The binder covered a surface of the archaeal transcription factor Pcc1 where a helix ran beside a strand. Hydrophobic side chains from both formed a patch, bordered by a lysine and a cluster of acidic residues.

Target sequence: MSLTCQVQIVLSNITKEKAETVKKALEPDNVDFPEGLSLDVENVDNKLVFNFESKKNMKQLIGTIDEVMDHIQVALKVIE

Starting antibody Fv: VH: QVQLVQSGAEVKKPGASVKVSCKASGYDFIFRFINWVRQATGQGLEWMGWIYPLIDFTGYAQKFQGRVTMTRNTSISTAYMELSSLRSEDTAVYYCARGRYRRRRYYFDYWGQGTTVTVSS VL: QSVLTQPPSVSAAPGQKVTISCSGSSSNIGSYYVSWYQQLPGTAPKLLIYDNSKRPSGIPDRFSGSKSGTSATLGITGLQTGDEADYYCGTGDDNDDYPLVFGGGTKLTVL

Co-folded model of the target and the binder:
Amino acid sequence: MSLTCQVQIVLSNITKEKAETVKKALEPDNVDFPEGLSLDVENVDNKLVFNFESKKNMKQLIGTIDEVMDHIQVALKVIE
Amino acid sequence: QVQLVQSGAEVKKPGASVKVSCKASGYDFIFRFINWVRQATGQGLEWMGWIYPLIDFTGYAQKFQGRVTMTRNTSISTAYMELSSLRSEDTAVYYCARGRYRRRRYYFDYWGQGTTVTVSS
Amino acid sequence: QSVLTQPPSVSAAPGQKVTISCSGSSSNIGSYYVSWYQQLPGTAPKLLIYDNSKRPSGIPDRFSGSKSGTSATLGITGLQTGDEADYYCGTGDDNDDYPLVFGGGTKLTVL
Repeated sequence: MSLTCQVQIVLSNITKEKAETVKKALEPDNVDFPEGLSLDVENVDNKLVFNFESKKNMKQLIGTIDEVMDHIQVALKVIE
Repeated sequence: QVQLVQSGAEVKKPGASVKVSCKASGYDFIFRFINWVRQATGQGLEWMGWIYPLIDFTGYAQKFQGRVTMTRNTSISTAYMELSSLRSEDTAVYYCARGRYRRRRYYFDYWGQGTTVTVSS
Repeated sequence: QSVLTQPPSVSAAPGQKVTISCSGSSSNIGSYYVSWYQQLPGTAPKLLIYDNSKRPSGIPDRFSGSKSGTSATLGITGLQTGDEADYYCGTGDDNDDYPLVFGGGTKLTVL
């Protein structure tokens, strides 16, 4: 197994409406994922669990976290 | 109006620690990286580390690994940088700065006013 | 020293134009967007230019940025005495994990 960098982010108390909004914000046209990075999103009860994994380096990971969470923050403001 | 307001100047002896605070306002604190940068008198800018407040996720420059700790208190929108085992070479102005990291578009858009830390015998 | 090379100083008269260069390599300026910071005497740095050439709100259009290959340039026209400051370029670099590496800075004197 190659060395990887992993980060998990959990958003709690997510309604179905908010979860759908988040999923739309993460459509491929809205996010530019670099090569060697993966993001897995699980909707469990009232939580969204984001698992970021990068096989390259920490800089790629922080850039993806910033971009993804920025889209999510903006998307959530729209439905408030 | 995004603002980063830092704690006041500190004078320390070698071997001591210093903890600088950075209170954010005007944006959602937990969703943006906070970076710490220092500048010795008449010198350039030196990046020290980041914290992502939502999950207390930090990364430190190799030079400071083992001596620096970056933390936050999300309830008061405040980030902290603590530097231990101070030496005279640590005398500098310490800045917090809000980061934007959009794949290959990295920049610091708002900066605190700076905190002067003087380390002298 | 920094992997981004800036001239230590430049000077020009009020009303004139000056350019400040930032030279790097394929691993940094050649691969990442460039930002510029103005540091007035005794103050914190301020974002002046991002994404190579974009100005944040409140920055007048006499400040401009450009990038070609592995070099970036900050241009300032209509120089004012209030522009007297240190100017830093910043960009990412594939050779490290730091979000930004900064140039060594350029002191602008308006005479």

All structures and outcomes here were computed, and none was confirmed by experiment. H: and L: mark the binder's heavy and light chains, and unprefixed residues belong to the target. Numbering is sequential along each chain and follows no antibody scheme.

At the start, the first two heavy-chain loops covered V7, I9, M58, I62, I65 and M69. H:R100 in the third loop paired with D70, while the light chain gathered around K59. Each step was made on the running best, and only improvements were carried forward.

The first step was H:Y106->W, and its predicted hold on the target was looser than the starting design's. The tyrosine had rested against K59 and hydrogen-bonded to its backbone. The variant could not be placed reliably, so poor accommodation of the larger ring was only a guess.

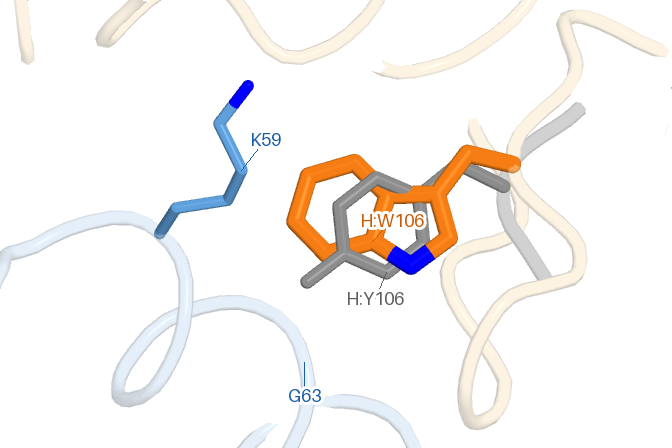
H:Y106->W near K59 and G63, with the old side chain gray, the new one orange and target residues blue. Only one of the repeated predictions is pictured each time, with dashes for its possible hydrogen bonds; the text goes by what most predictions agree on, which may be fewer bonds.

Next came H:G99->A, which raised the predicted affinity and was kept. Both residues only grazed D66, so the contacts did not explain the gain. Alanine restricts the backbone more than glycine and may have steadied the base of the third heavy loop.

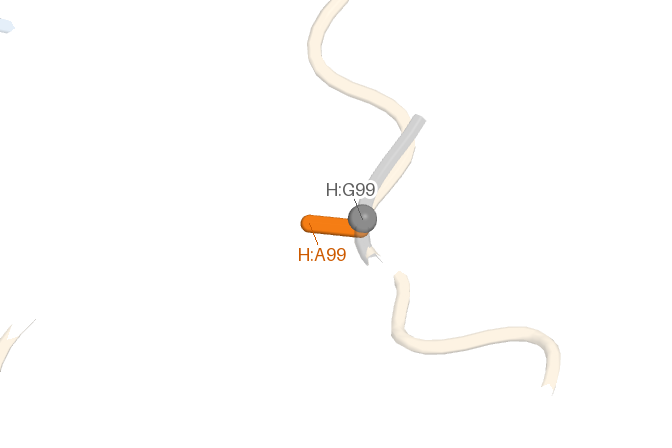
H:G99->A, with no target residue close enough to draw.

Versus the running best, H:L54->F/H:Y106->H was predicted to be the stronger binder, and both replacements stayed. Leucine had touched I9, whereas phenylalanine also reached L11 and M69, plausibly filling hydrophobic space between strand and helix. The histidine made no lasting contact, and L:Y32 also left K59. Nearby, H:R102 gained a backbone hydrogen bond to D66, H:Y101 stopped resting on D66, and H:R103 traded its D32 salt bridge for contact with E67. This step alone could not divide the credit.

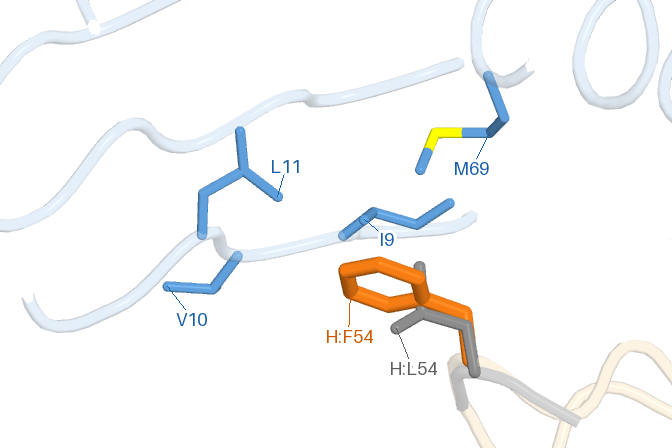
H:L54->F beside I9, V10, L11 and M69.

With H:F54->L/H:R102->G, the modelled hold was looser. Leucine gave up L11 and M69, while glycine lost the arginine's hydrogen bond to D66 and salt bridge to D70. H:R100 and H:R103 lost salt bridges too, and new ones from H:R32 to D66 and D70 apparently did not make up the difference.

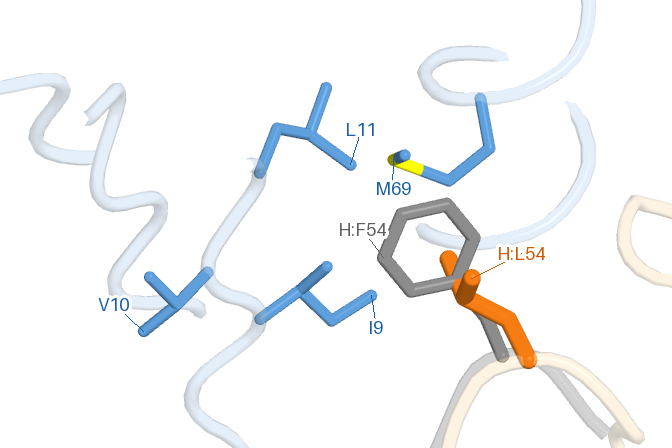
H:F54->L with I9, V10, L11 and M69.

H:D28->E neither clearly raised nor lowered the computed affinity, so aspartate stayed. The longer glutamate lay against Q73, which aspartate had only brushed, but this polar contact seemed to be worth little.

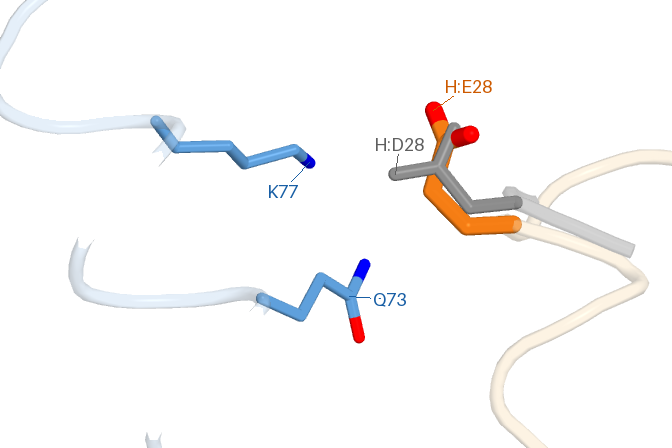
H:D28->E near Q73 and K77.

H:F31->W/L:D96->L was expected to bind more strongly and became the running best. Tryptophan kept M69 and Q73 and added I72, suggesting that a broader ring suited this stretch of helix. The light-chain leucine retained the backbone hydrogen bond to K59, which needed no acidic side chain, and H:W50 gained contact with K59. Either replacement could have supplied the gain.

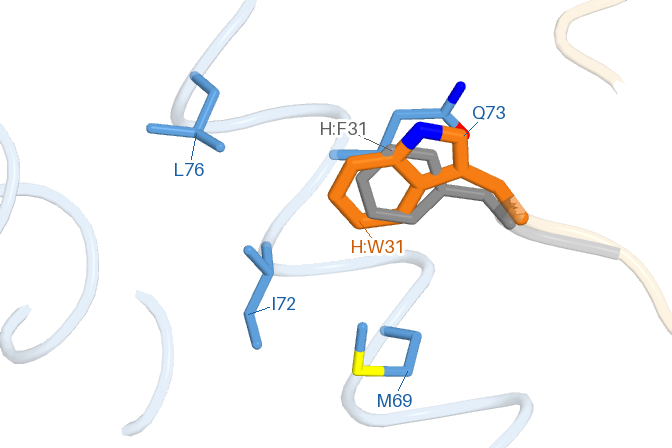
H:F31->W among M69, I72, Q73 and L76.

Judged against that design, H:Y101->V/L:L96->E had a much looser predicted hold. Valine still touched I62 and added packing on D66, and both positions kept their backbone hydrogen bonds. H:H106 reached K59, but H:W50 lost it, and L:P99 lost I62. Disturbed neighboring packing may have contributed, though the contacts hardly accounted for so large a drop.

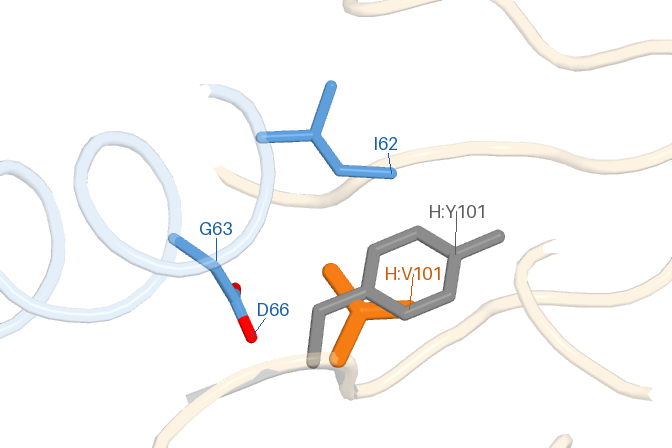
H:Y101->V beside I62, G63 and D66.

The single replacement H:R32->H sharply lowered the predicted affinity. Arginine had only skimmed D66, and histidine made no consistent contact. Direct contacts thus explained little, but histidine is mostly neutral, and a positive charge near the acidic cluster may have mattered at a distance.

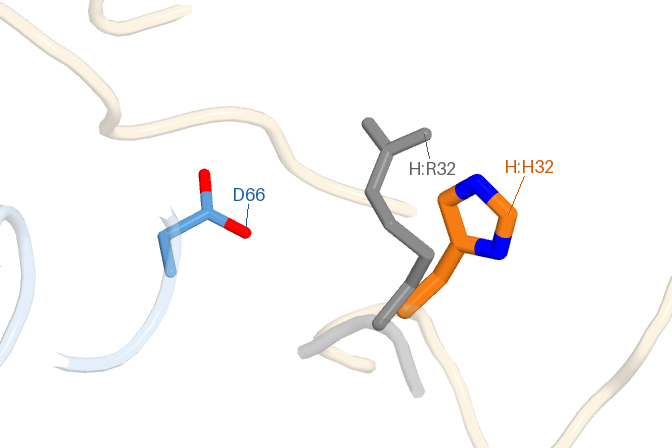
H:R32->H near D66.

H:R102->N/L:D97->W was modelled as a far weaker binder than the running best. Asparagine preserved the contacts with D66 and E67, including the backbone hydrogen bond, but could not form the salt bridge to D70. The tryptophan merely brushed M58 and K59, and H:W50 lost K59. Missing charge was a plausible cause, consistent with the earlier glycine, although neither step changed H:R102 alone.

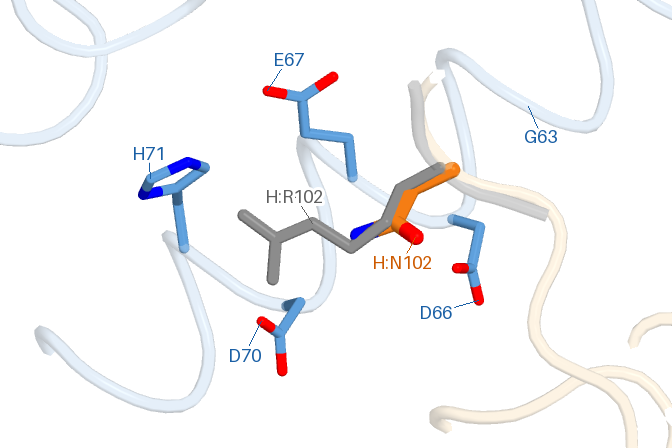
H:R102->N with target residues G63, D66, E67, D70 and H71.

For H:I55->V/L:Y32->K, the computed hold was much looser. Valine still met I9, and neither light-chain residue had a stable contact. Elsewhere, H:R102 let go of D66 and H:W50 of K59, while H:R103 paired with D32 again. The damage may have come indirectly, through a shift of the third heavy loop.

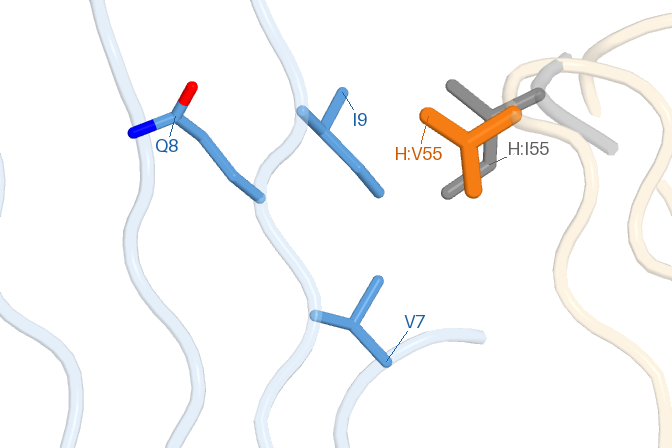
H:I55->V beside V7, Q8 and I9.

Then came H:Y101->F/L:Y32->G, which greatly lowered the expected affinity. H:Y101 had touched I62 and made a backbone hydrogen bond to D66, both possible in principle for phenylalanine. No dependable complex emerged, leaving it unclear whether the missing hydroxyl or a more flexible light-chain loop was responsible.

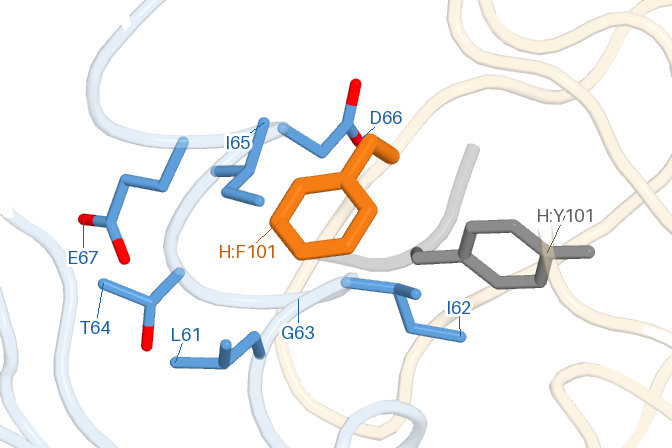
H:Y101->F laid onto the earlier design's pose, with L61 through E67.

Versus the running best, H:W50->D was predicted to be much the weaker binder. Tryptophan had spanned M58, K59 and I62. The variant's placement was uncertain, but a small charged side chain would probably have left that largely nonpolar surface uncovered, even with a lysine nearby to pair with.

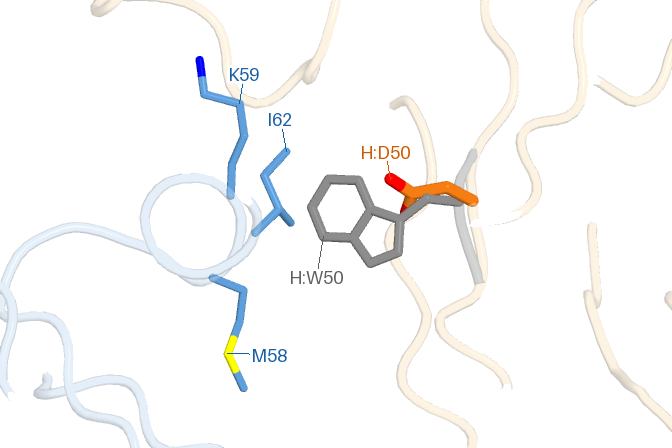
H:W50->D laid onto the earlier design's pose, with M58, K59 and I62.

The predicted hold of H:F33->V/H:F54->W was far looser. H:F33 had sat on I62, I65 and D66, and H:F54 on I9, L11 and M69. Valine might have left a cavity, or tryptophan might have crowded its site, but there was no trustworthy structure to distinguish these ideas.

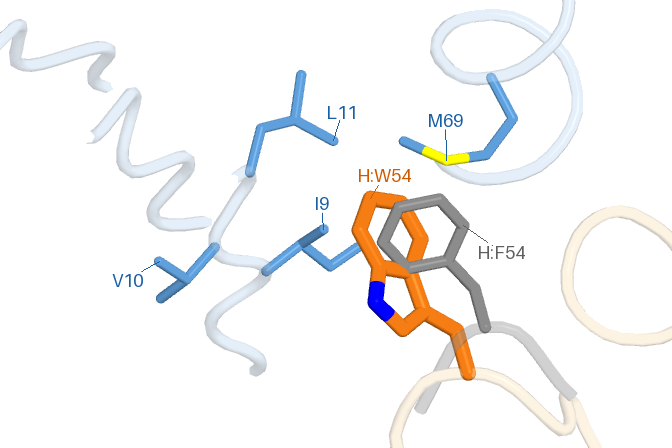
H:F54->W near I9, V10, L11 and M69.

H:W31->H lowered the modelled affinity steeply. Histidine kept M69 but lost I72 and Q73, while H:R103 picked up contact with D32. As a lone replacement, it supported the inference that this position needed a large hydrophobic ring, which the smaller, more polar imidazole could not supply.

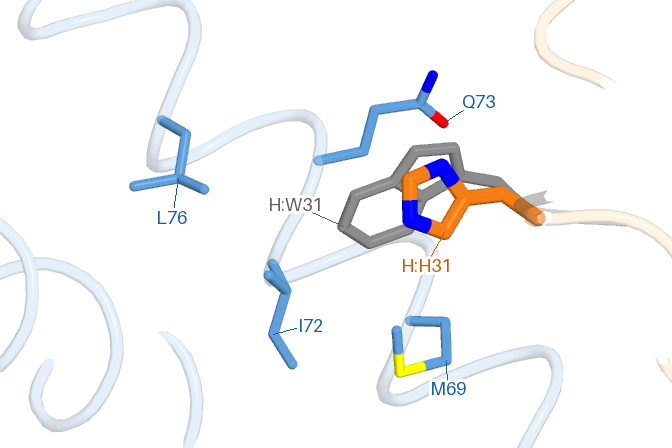
H:W31->H among M69, I72, Q73 and L76.

H:Y101->I/L:Y98->D was computed to be a much weaker binder. Isoleucine retained I62 and the backbone hydrogen bond to D66, and aspartate, like the light-chain tyrosine, scarcely reached K59. H:R103 regained its D32 salt bridge. As in the step containing H:Y101->V, H:W50 lost K59 and L:P99 lost I62, hinting that H:Y101 helped organize its neighbors, though it was never replaced alone.

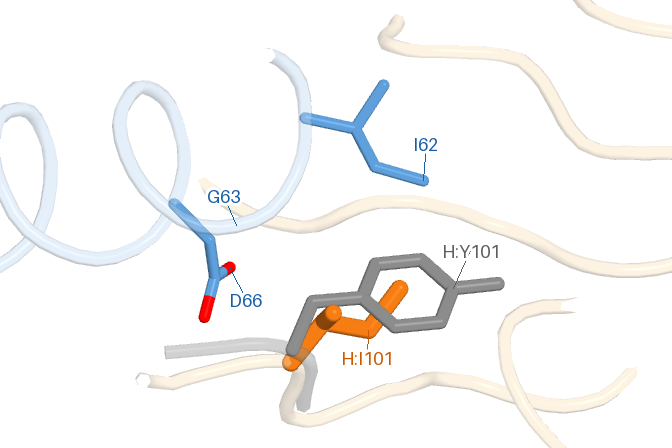
H:Y101->I beside I62, G63 and D66.

Judged against the running best, H:F33->L/L:Y32->P had a much looser expected hold. Its binding geometry was unresolved. Leucine, like valine, may have been a poor substitute for the flat ring over I62, I65 and D66. Proline could also have distorted the light-chain loop, even though L:Y32 had no persistent target contact.

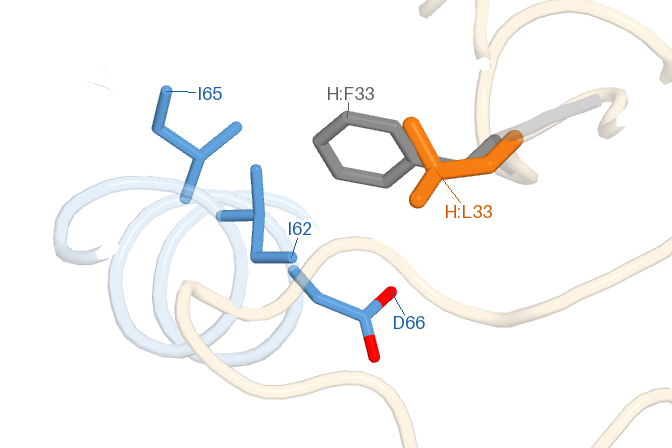
H:F33->L laid onto the earlier design's pose, with I62, I65 and D66.

On its own, H:F54->L lowered the predicted affinity. Leucine again kept I9 and lost L11 and M69. This isolated a benefit of phenylalanine, most likely its reach across both strand and helix.

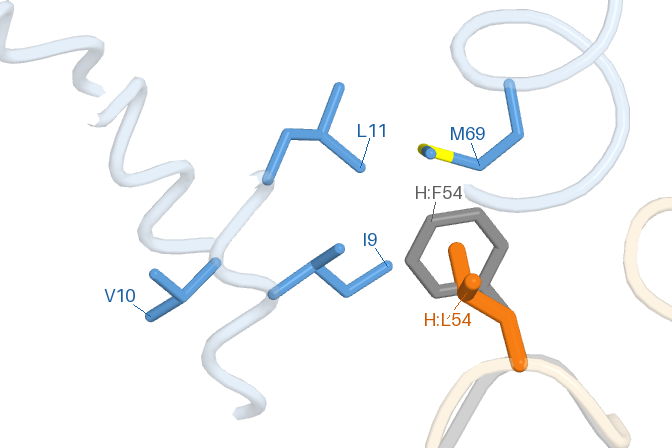
H:F54->L next to I9, V10, L11 and M69.

The best design overall carried H:F31->W/H:L54->F/H:G99->A/H:Y106->H/L:D96->L. Its interface was modelled with confidence, and it was predicted to bind far better than the start.

Final sequence: VH: QVQLVQSGAEVKKPGASVKVSCKASGYDFIWRFINWVRQATGQGLEWMGWIYPFIDFTGYAQKFQGRVTMTRNTSISTAYMELSSLRSEDTAVYYCARARYRRRRHYFDYWGQGTTVTVSS VL: QSVLTQPPSVSAAPGQKVTISCSGSSSNIGSYYVSWYQQLPGTAPKLLIYDNSKRPSGIPDRFSGSKSGTSATLGITGLQTGDEADYYCGTGDDNLDYPLVFGGGTKLTVL

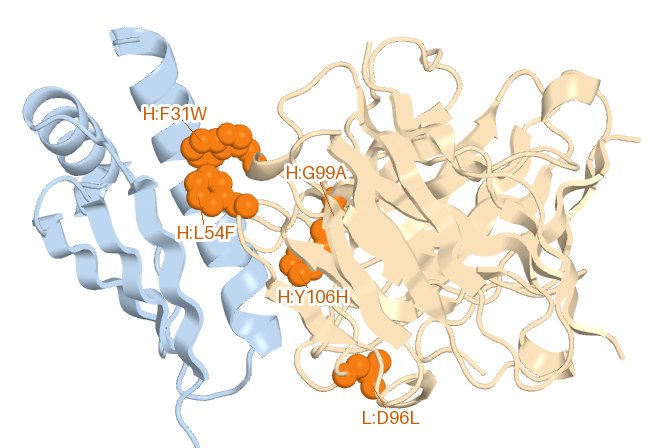
The whole final complex, with the target pale blue, the binder pale orange and side chains that differ from the start as orange spheres.

Taken together, the predictions favored broad aromatic cover of the hydrophobic patch: H:W31 over M69 and I72, H:F54 across I9, L11 and M69, and H:W50 over M58 and I62. H:F33, H:Y52, H:I55, H:F57 and H:Y101 completed that surface, though their individual contributions were not isolated. Alanine was preferred to glycine at H:99.

Opposite D66, E67 and D70, the predictions favored positive charge, with H:R100, H:R102 and H:R103 forming salt bridges and H:R32 close by. K59 was held through backbone hydrogen bonds from L:D93 and L:L96, and no step that added an acid near it helped. The changes to avoid were smaller or more polar residues over the hydrophobic patch, loss of arginines near the acidic cluster, and tryptophan at H:106.